How can a nanobody grip a helical surface that sets aromatic and aliphatic side chains right beside a cluster of acids? It has to cover the greasy parts without leaving the charges short of partners. The surface here belongs to a Dps-family bacterioferritin from Rhodoferax antarcticus. All structures and binding effects below come from computation, not experiment.

Target sequence: MTSRSAHIQFTTAIERVPTIPGMSHWPMDGSASQHEVLGTLNDAMANAIVCLLRYRSHHFLARSARSYAAAWDFLDHSNNQQGHADLIAEQIVLLGGQPDFTPDKLLQQCRAEHTNDPTVTDMLSENLIAAHLLVDDYRQFIVFLRDAYPTTRRMLESILEVEQAHVVELAQLLQVESACAWPLRRGHESH

Starting nanobody: QVQLQESGGGLVQAGGSLRLSCAASGTKFDIYKDGWYRQAPGKQREWVAGISSGGVLMYADFVKGRFTISRDNAKNTVFLQMNSLKPEDTAVYYCNRRFIRGGGFYRPWGKGTQVTVSS

Numbering runs sequentially along each chain, not by an antibody scheme. Substitutions are always in the binder, and three-letter names denote target residues unless assigned to the binder. Each candidate is built from the best design so far and compared with it.

## Positions 33 and 34

In CDR1, lysine 33 lies against Trp72 and forms salt bridges with Asp73, Asp76 and Glu169, while aspartate 34 grazes Trp72. What would you predict for target engagement on changing lysine 33 to threonine and aspartate 34 to glutamate?

Probably far weaker engagement, and the model finds no reliable pose. Removing a positive charge from among three acids is a plausible cause, but the two substitutions cannot be separated.

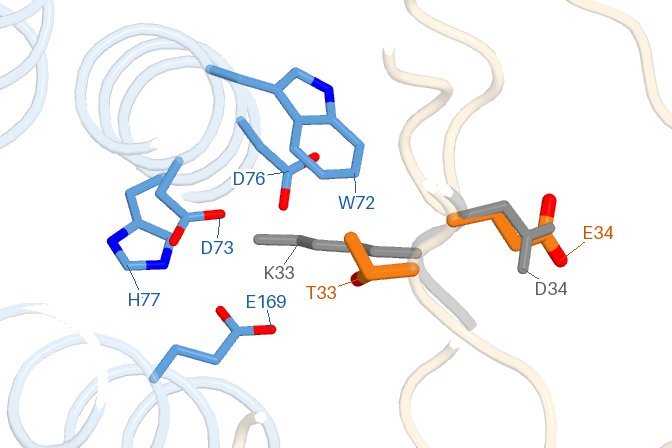
Lysine 33 to threonine and aspartate 34 to glutamate, overlaid on the earlier pose near Trp72, Asp73, Asp76 and Glu169, with old side chains gray, new ones orange and target residues blue. Dashes in these pictures mark polar contacts in a single prediction; only those that persist from model to model count as bonds in the text.

## Position 101

Arginine 101 in CDR3 makes no lasting target contact. Is predicted binding gained or reduced by changing arginine 101 to leucine?

Greatly reduced, with no dependable pose. The contacts do not explain this, though the arginine might support the loop's shape or complement the site's negative charge from a distance.

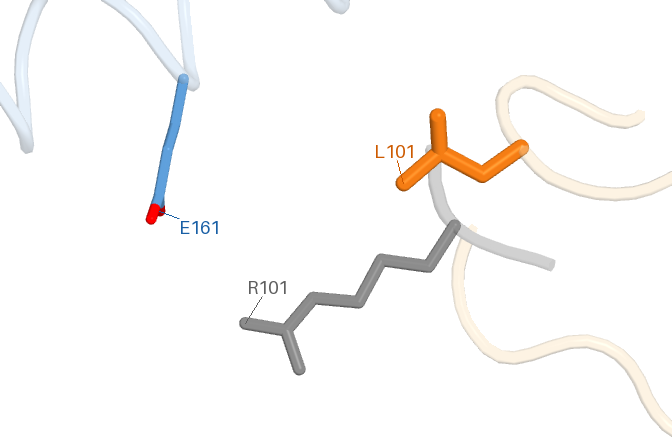
Arginine 101 to leucine, with Glu161.

## Positions 28 and 105

Lysine 28 in CDR1 has no steady target partner, and phenylalanine 105 in CDR3 rests on Val168, Glu169 and Gln172. True or false: changing lysine 28 to serine and phenylalanine 105 to leucine would cost some binding?

False; predicted binding improves, and both substitutions carry forward. The serine has no steady partner either, while the leucine keeps Val168 and Gln172. An aromatic ring seems unnecessary here, although either substitution could account for the gain.

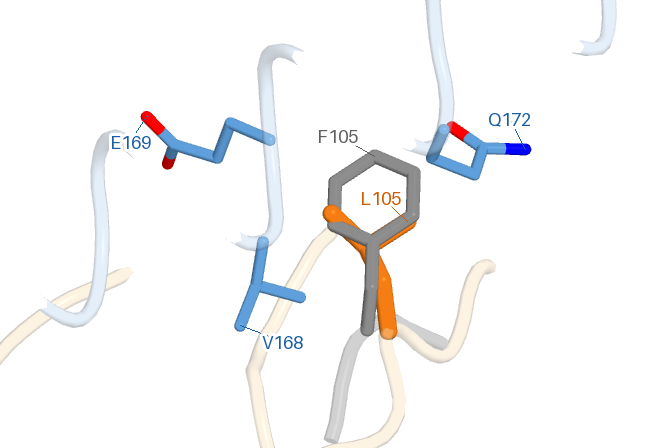
Phenylalanine 105 to leucine, with Val168, Glu169 and Gln172.

## Position 34

Aspartate 34 only brushes Trp72. Can you determine whether binding rises on changing aspartate 34 to glycine?

It is predicted to fall steeply. Glycine still brushes Trp72, but the binder's Val56 loses Asn79 and its Phe62 loses Tyr68. These distant effects suggest that the aspartate helps organize the binding face.

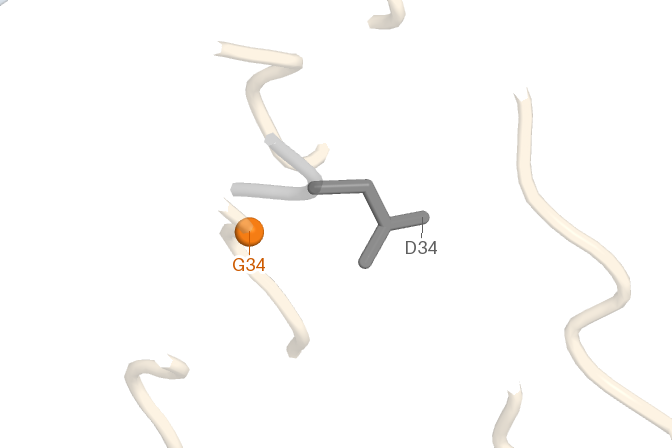
Aspartate 34 to glycine, with no target residue close enough to draw.

## Position 57

Leucine 57 in CDR2 lightly touches Trp72 and Leu75. Will changing leucine 57 to proline let the binder engage more strongly?

No, less strongly in the model. The pose shifts and the proline makes no steady contact. The binder's Val56 loses Leu75 and Asn79, and its Met58 loses Tyr68, perhaps because proline's constrained backbone misplaces both neighbors.

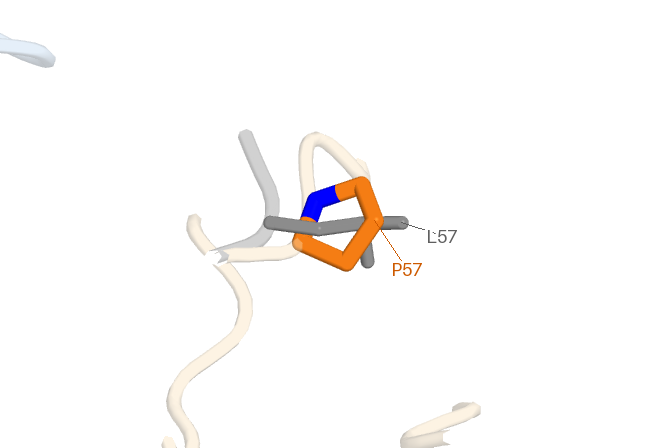
Leucine 57 to proline, with the old binder overlaid on the new pose and no target residue in range.

## Position 56

Valine 56 in CDR2 sits against Leu75, Asp76 and Asn79, and has a backbone hydrogen bond to Trp72. What consequence would you predict from changing valine 56 to alanine?

Probably little change in engagement, so valine stays. Alanine retains only the Asp76 contact, suggesting that valine's other contacts contribute little.

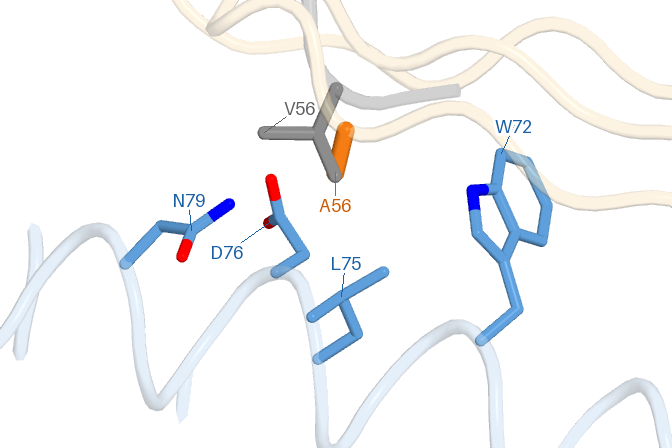
Valine 56 to alanine, with Trp72, Leu75, Asp76 and Asn79.

## Positions 34 and 50

Aspartate 34 and CDR2's glycine 50 both skim Trp72. Is binding gained or reduced by changing aspartate 34 to glycine and glycine 50 to tyrosine?

Sharply reduced in the prediction, and no credible pose emerges. Tyrosine may crowd Trp72, but glycine 34 alone already causes a large drop, so the ring's effect is uncertain.

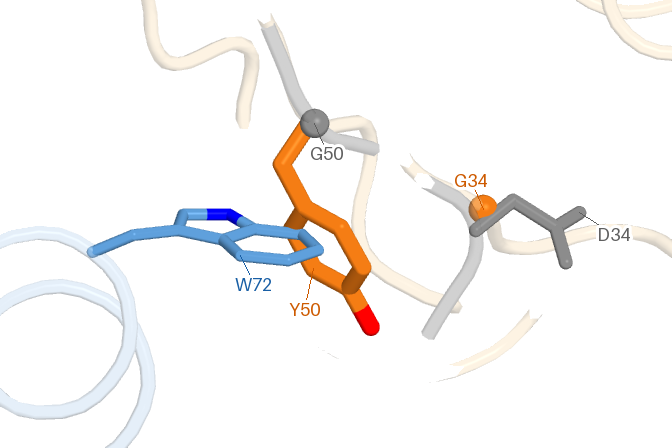
Glycine 50 to tyrosine and aspartate 34 to glycine, overlaid on the earlier pose beside Trp72.

## Position 100

Isoleucine 100 in CDR3 covers Ala165 and Val168. True or false: changing isoleucine 100 to valine would cost some binding?

False; predicted binding is retained, though without a gain isoleucine stays. Valine reaches both residues, so this small nonpolar patch apparently does not need the extra carbon.

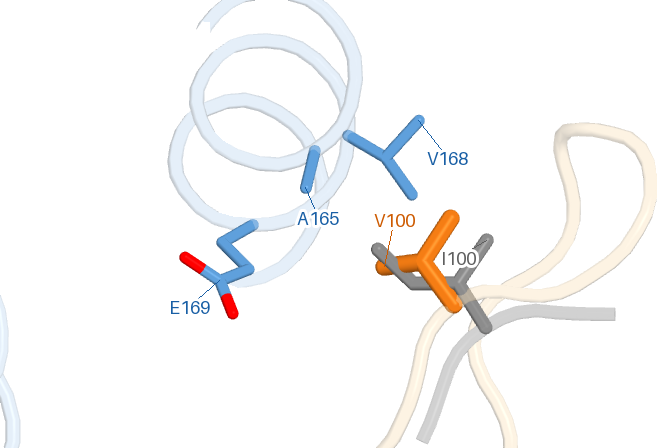
Isoleucine 100 to valine, with Ala165, Val168 and Glu169.

## Positions 31 and 51

Isoleucine 31 in CDR1 grazes Glu161 and Ala165, and isoleucine 51 in CDR2 grazes Trp72. Does binding rise after changing isoleucine 31 to alanine and isoleucine 51 to glutamine?

No, computed binding stays about flat, and neither is kept. The alanine loses touch, while the glutamine still grazes Trp72. The binder's Tyr32 gains a hydrogen bond to Glu169 as its Ile100 loses Ala165, possibly an even trade.

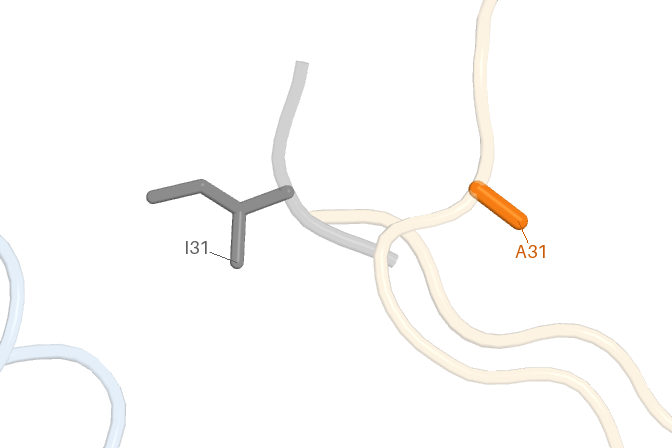
Isoleucine 31 to alanine, with the old binder overlaid on the new pose and no target residue in range.

## Positions 33 and 98

Lysine 33 pairs with Asp73, Asp76 and Glu169, and CDR3's arginine 98 also pairs with Asp73. Will changing lysine 33 to arginine and arginine 98 to histidine strengthen engagement?

No, predicted engagement is much weaker. The pose shifts, and the new arginine keeps all three salt bridges, but the histidine merely brushes Glu169. Shorter and usually neutral, histidine is a poor partner for Asp73 and the likelier cause, though the bulkier arginine may contribute.

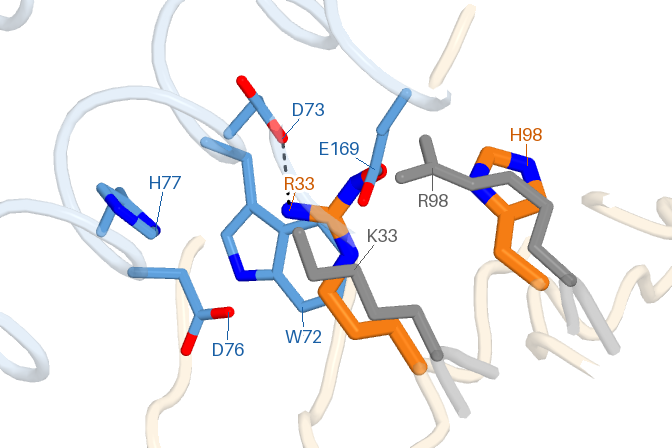
Lysine 33 to arginine and arginine 98 to histidine, with Trp72, Asp73, Asp76 and Glu169.

## Positions 31 and 56

Isoleucine 31 skims Glu161 and Ala165, while valine 56 meets Trp72, Leu75, Asp76 and Asn79. What would you predict from changing isoleucine 31 to proline and valine 56 to asparagine?

Probably weaker engagement. Proline has no steady contact, asparagine only grazes Asn79, and the binder's Lys33 stops packing against Asp76. Since alanine is tolerated at both positions, a distorted CDR1 or a poorly fitting amide seems likelier than simple loss of contact.

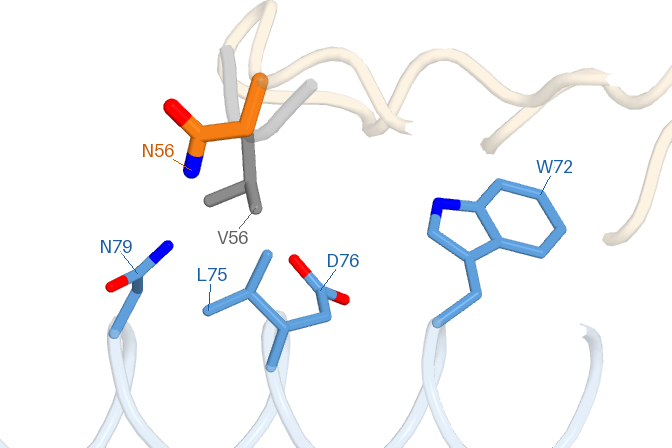
Valine 56 to asparagine, with Trp72, Leu75, Asp76 and Asn79.

## Position 107

Arginine 107 in CDR3 just reaches Gln172. Is binding gained or reduced by changing arginine 107 to aspartate?

Gained, according to the model, and the aspartate carries forward. It too just reaches Gln172, but the pose shifts and the binder's Ser52 and Val56 settle against Trp72. The benefit of reversing this charge appears indirect.

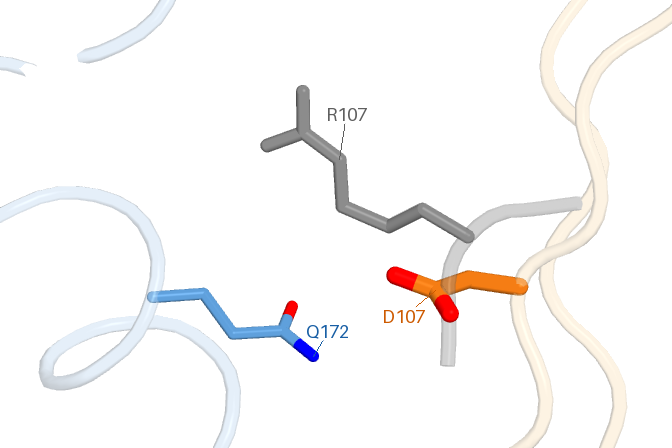
Arginine 107 to aspartate beside Gln172, with the old binder overlaid on the new pose.

## Positions 34 and 52

Aspartate 34 now has no steady target contact, and CDR2's serine 52 lies against Trp72. True or false: changing aspartate 34 to glutamine and serine 52 to arginine would cost some binding?

True, predicted binding drops. The arginine keeps Trp72 and adds a salt bridge to Asp76 and a hydrogen bond to Asn80, but the binder's Met58 loses His59. The glutamine makes no steady contact, and losing the aspartate may outweigh the new bonds.

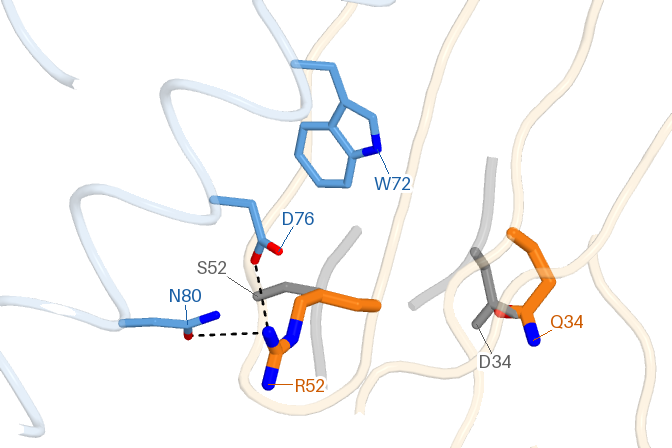
Serine 52 to arginine and aspartate 34 to glutamine, with Trp72, Asp76 and Asn80.

## Positions 32 and 50

Tyrosine 32 in CDR1 rests on Ala165 and Glu169, hydrogen bonding to the latter, and glycine 50 skims Trp72. Does binding rise after changing tyrosine 32 to arginine and glycine 50 to threonine?

No, it is predicted to stay about level, and neither is adopted. The pose is different, however: the arginine bonds to Gln109 near the like-charged Arg111, and the threonine bonds to Gln140. The result therefore does not show that the original site tolerates them.

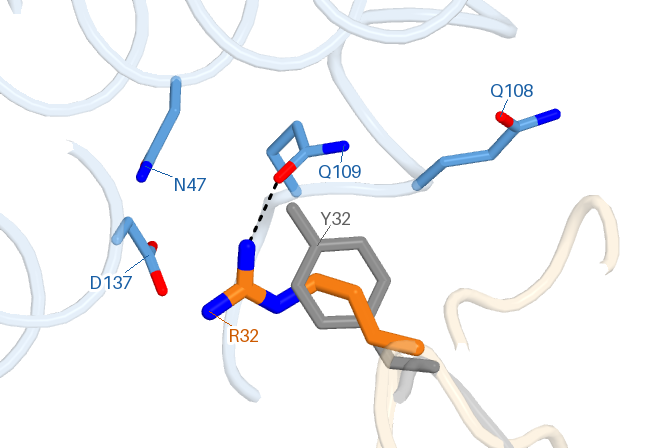
Tyrosine 32 to arginine near Asn47, Gln108, Gln109 and Asp137, with the old binder overlaid on the new pose.

## Positions 56 and 104

Valine 56 now lies against Trp72 and Leu75, and CDR3's glycine 104 has no lasting target contact. Will changing valine 56 to threonine and glycine 104 to glutamate strengthen engagement?

Yes, predicted engagement is stronger, and both carry forward. In a shifted pose, threonine keeps Leu75 and hydrogen bonds to Asp76 and Asn79. The binder's Ser52 trades Trp72 for a hydrogen bond to Asp76, and its Ile31 settles onto Val162 and Ala165. A hydroxyl on a valine-shaped side chain plausibly suits this mixed patch, although the glutamate, without steady contacts, could help indirectly.

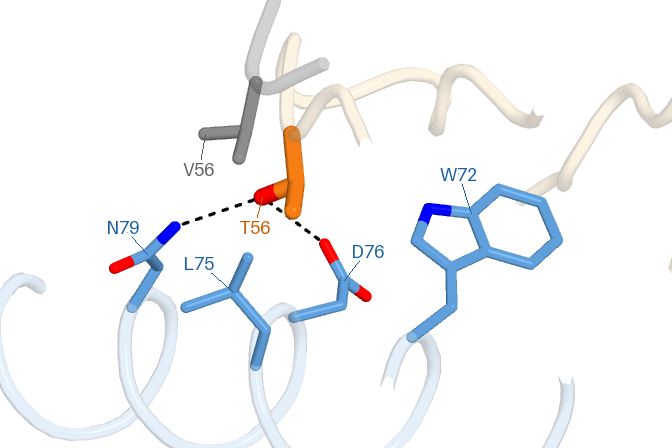
Valine 56 to threonine, with Trp72, Leu75, Asp76 and Asn79.

## Position 31

Isoleucine 31 now covers Glu161, Val162 and Ala165. What consequence would you predict from changing isoleucine 31 to leucine?

Probably no real change in engagement, so isoleucine stays. Leucine holds only Val162, suggesting that a close fit matters little here.

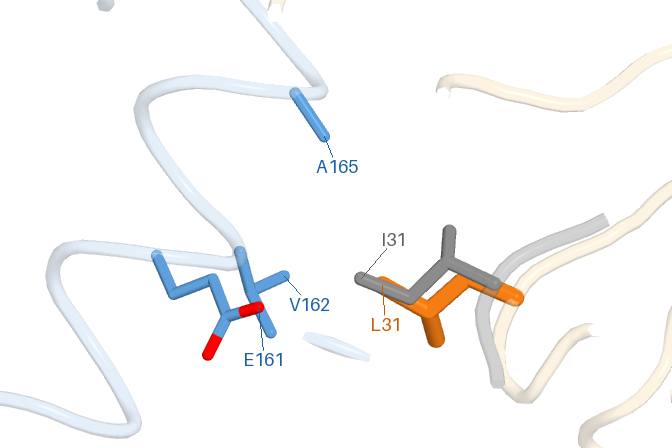
Isoleucine 31 to leucine, with Glu161, Val162 and Ala165.

## Positions 31 and 55

Isoleucine 31 covers the same three residues, while CDR2's glycine 55 has no steady partner. Is binding gained or reduced by changing isoleucine 31 to leucine and glycine 55 to asparagine?

Neither; predicted binding is about unchanged, and the pair is set aside. Leucine again holds Val162, and asparagine finds no steady partner. The binder's Arg98 gains packing against Glu169, while its Tyr59 loses a backbone hydrogen bond to Arg63 and its Leu105 loses Val168, apparently at little net cost.

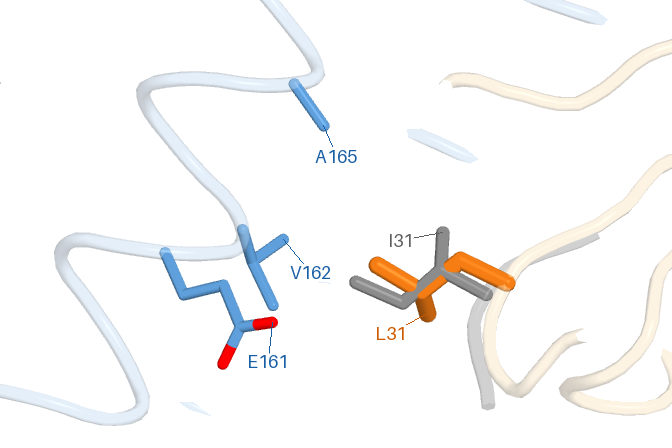
Isoleucine 31 to leucine, beside Glu161, Val162 and Ala165.

## Positions 34 and 105

Aspartate 34 brushes Trp72, and leucine 105 rests on Val168, Glu169 and Gln172. True or false: changing aspartate 34 to asparagine and leucine 105 to glycine would cost some binding?

True, the model predicts a loss. The asparagine still brushes Trp72, but glycine only grazes Gln172. As the pose shifts, the binder's Ser52 gains packing against Asp76, its Ile31 loses Val162 and Ala165, and its Arg98 loses a salt bridge to Glu169. Either the missing leucine or the neutralized aspartate could be responsible.

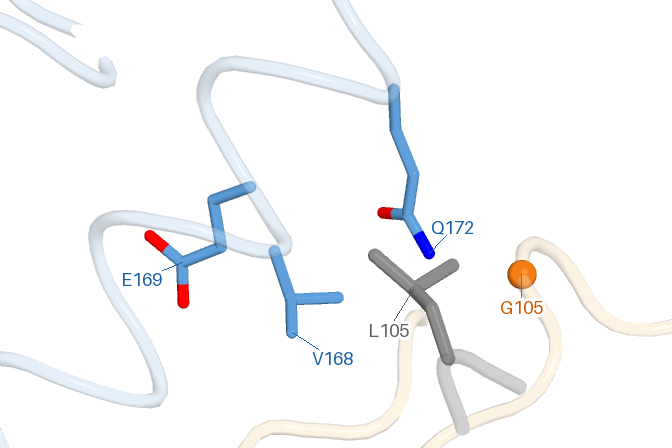
Leucine 105 to glycine, with Val168, Glu169 and Gln172.

## What the predictions favor

The best design overall combines the binder's Ser28, Thr56, Glu104, Leu105 and Asp107. Its predicted binding is far better than the starting design's, and its interface is modelled with confidence.

Final nanobody: QVQLQESGGGLVQAGGSLRLSCAASGTSFDIYKDGWYRQAPGKQREWVAGISSGGTLMYADFVKGRFTISRDNAKNTVFLQMNSLKPEDTAVYYCNRRFIRGGELYDPWGKGTQVTVSS

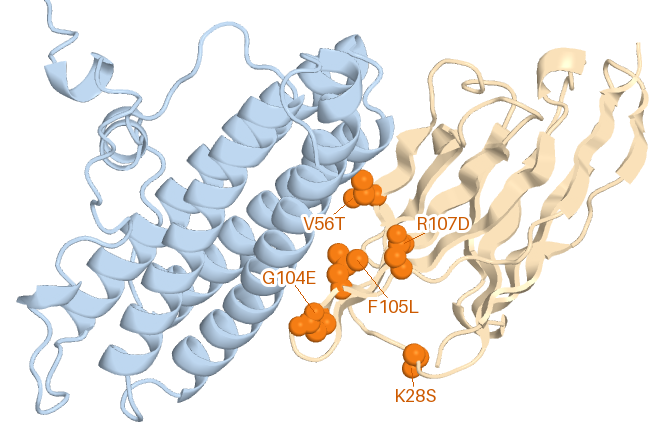
The final complex, with the target pale blue, the binder pale orange and side chains that differ from the start as orange spheres.

The predictions favor long, positive side chains at binder positions 33 and 98, where lysine and arginine face the acidic cluster of Asp73, Asp76 and Glu169. Small hydroxyl side chains at 52 and 56 supply hydrogen bonds to Asp76, with threonine 56 also reaching Asn79. Aliphatic side chains at 31, 100 and 105 cover the helix bearing Val162, Ala165 and Val168, with some latitude at 31 and 100.

The binder's Trp47, Met58, Ala60 and Phe62 surround the target's Tyr68, the first two also meeting Trp72, and its Asp61 pairs with Arg63. These positions are never varied, so their importance is inferred from the structure alone.

The predictions argue against proline at 57 and against replacing the binder's Arg101 or Asp34, despite their scant target contact. Every candidate that alters position 34 fares worse, although only glycine is tested alone. Indirect effects can also be favorable, as with aspartate at 107, so a substitution is best judged by what happens across the whole modelled interface.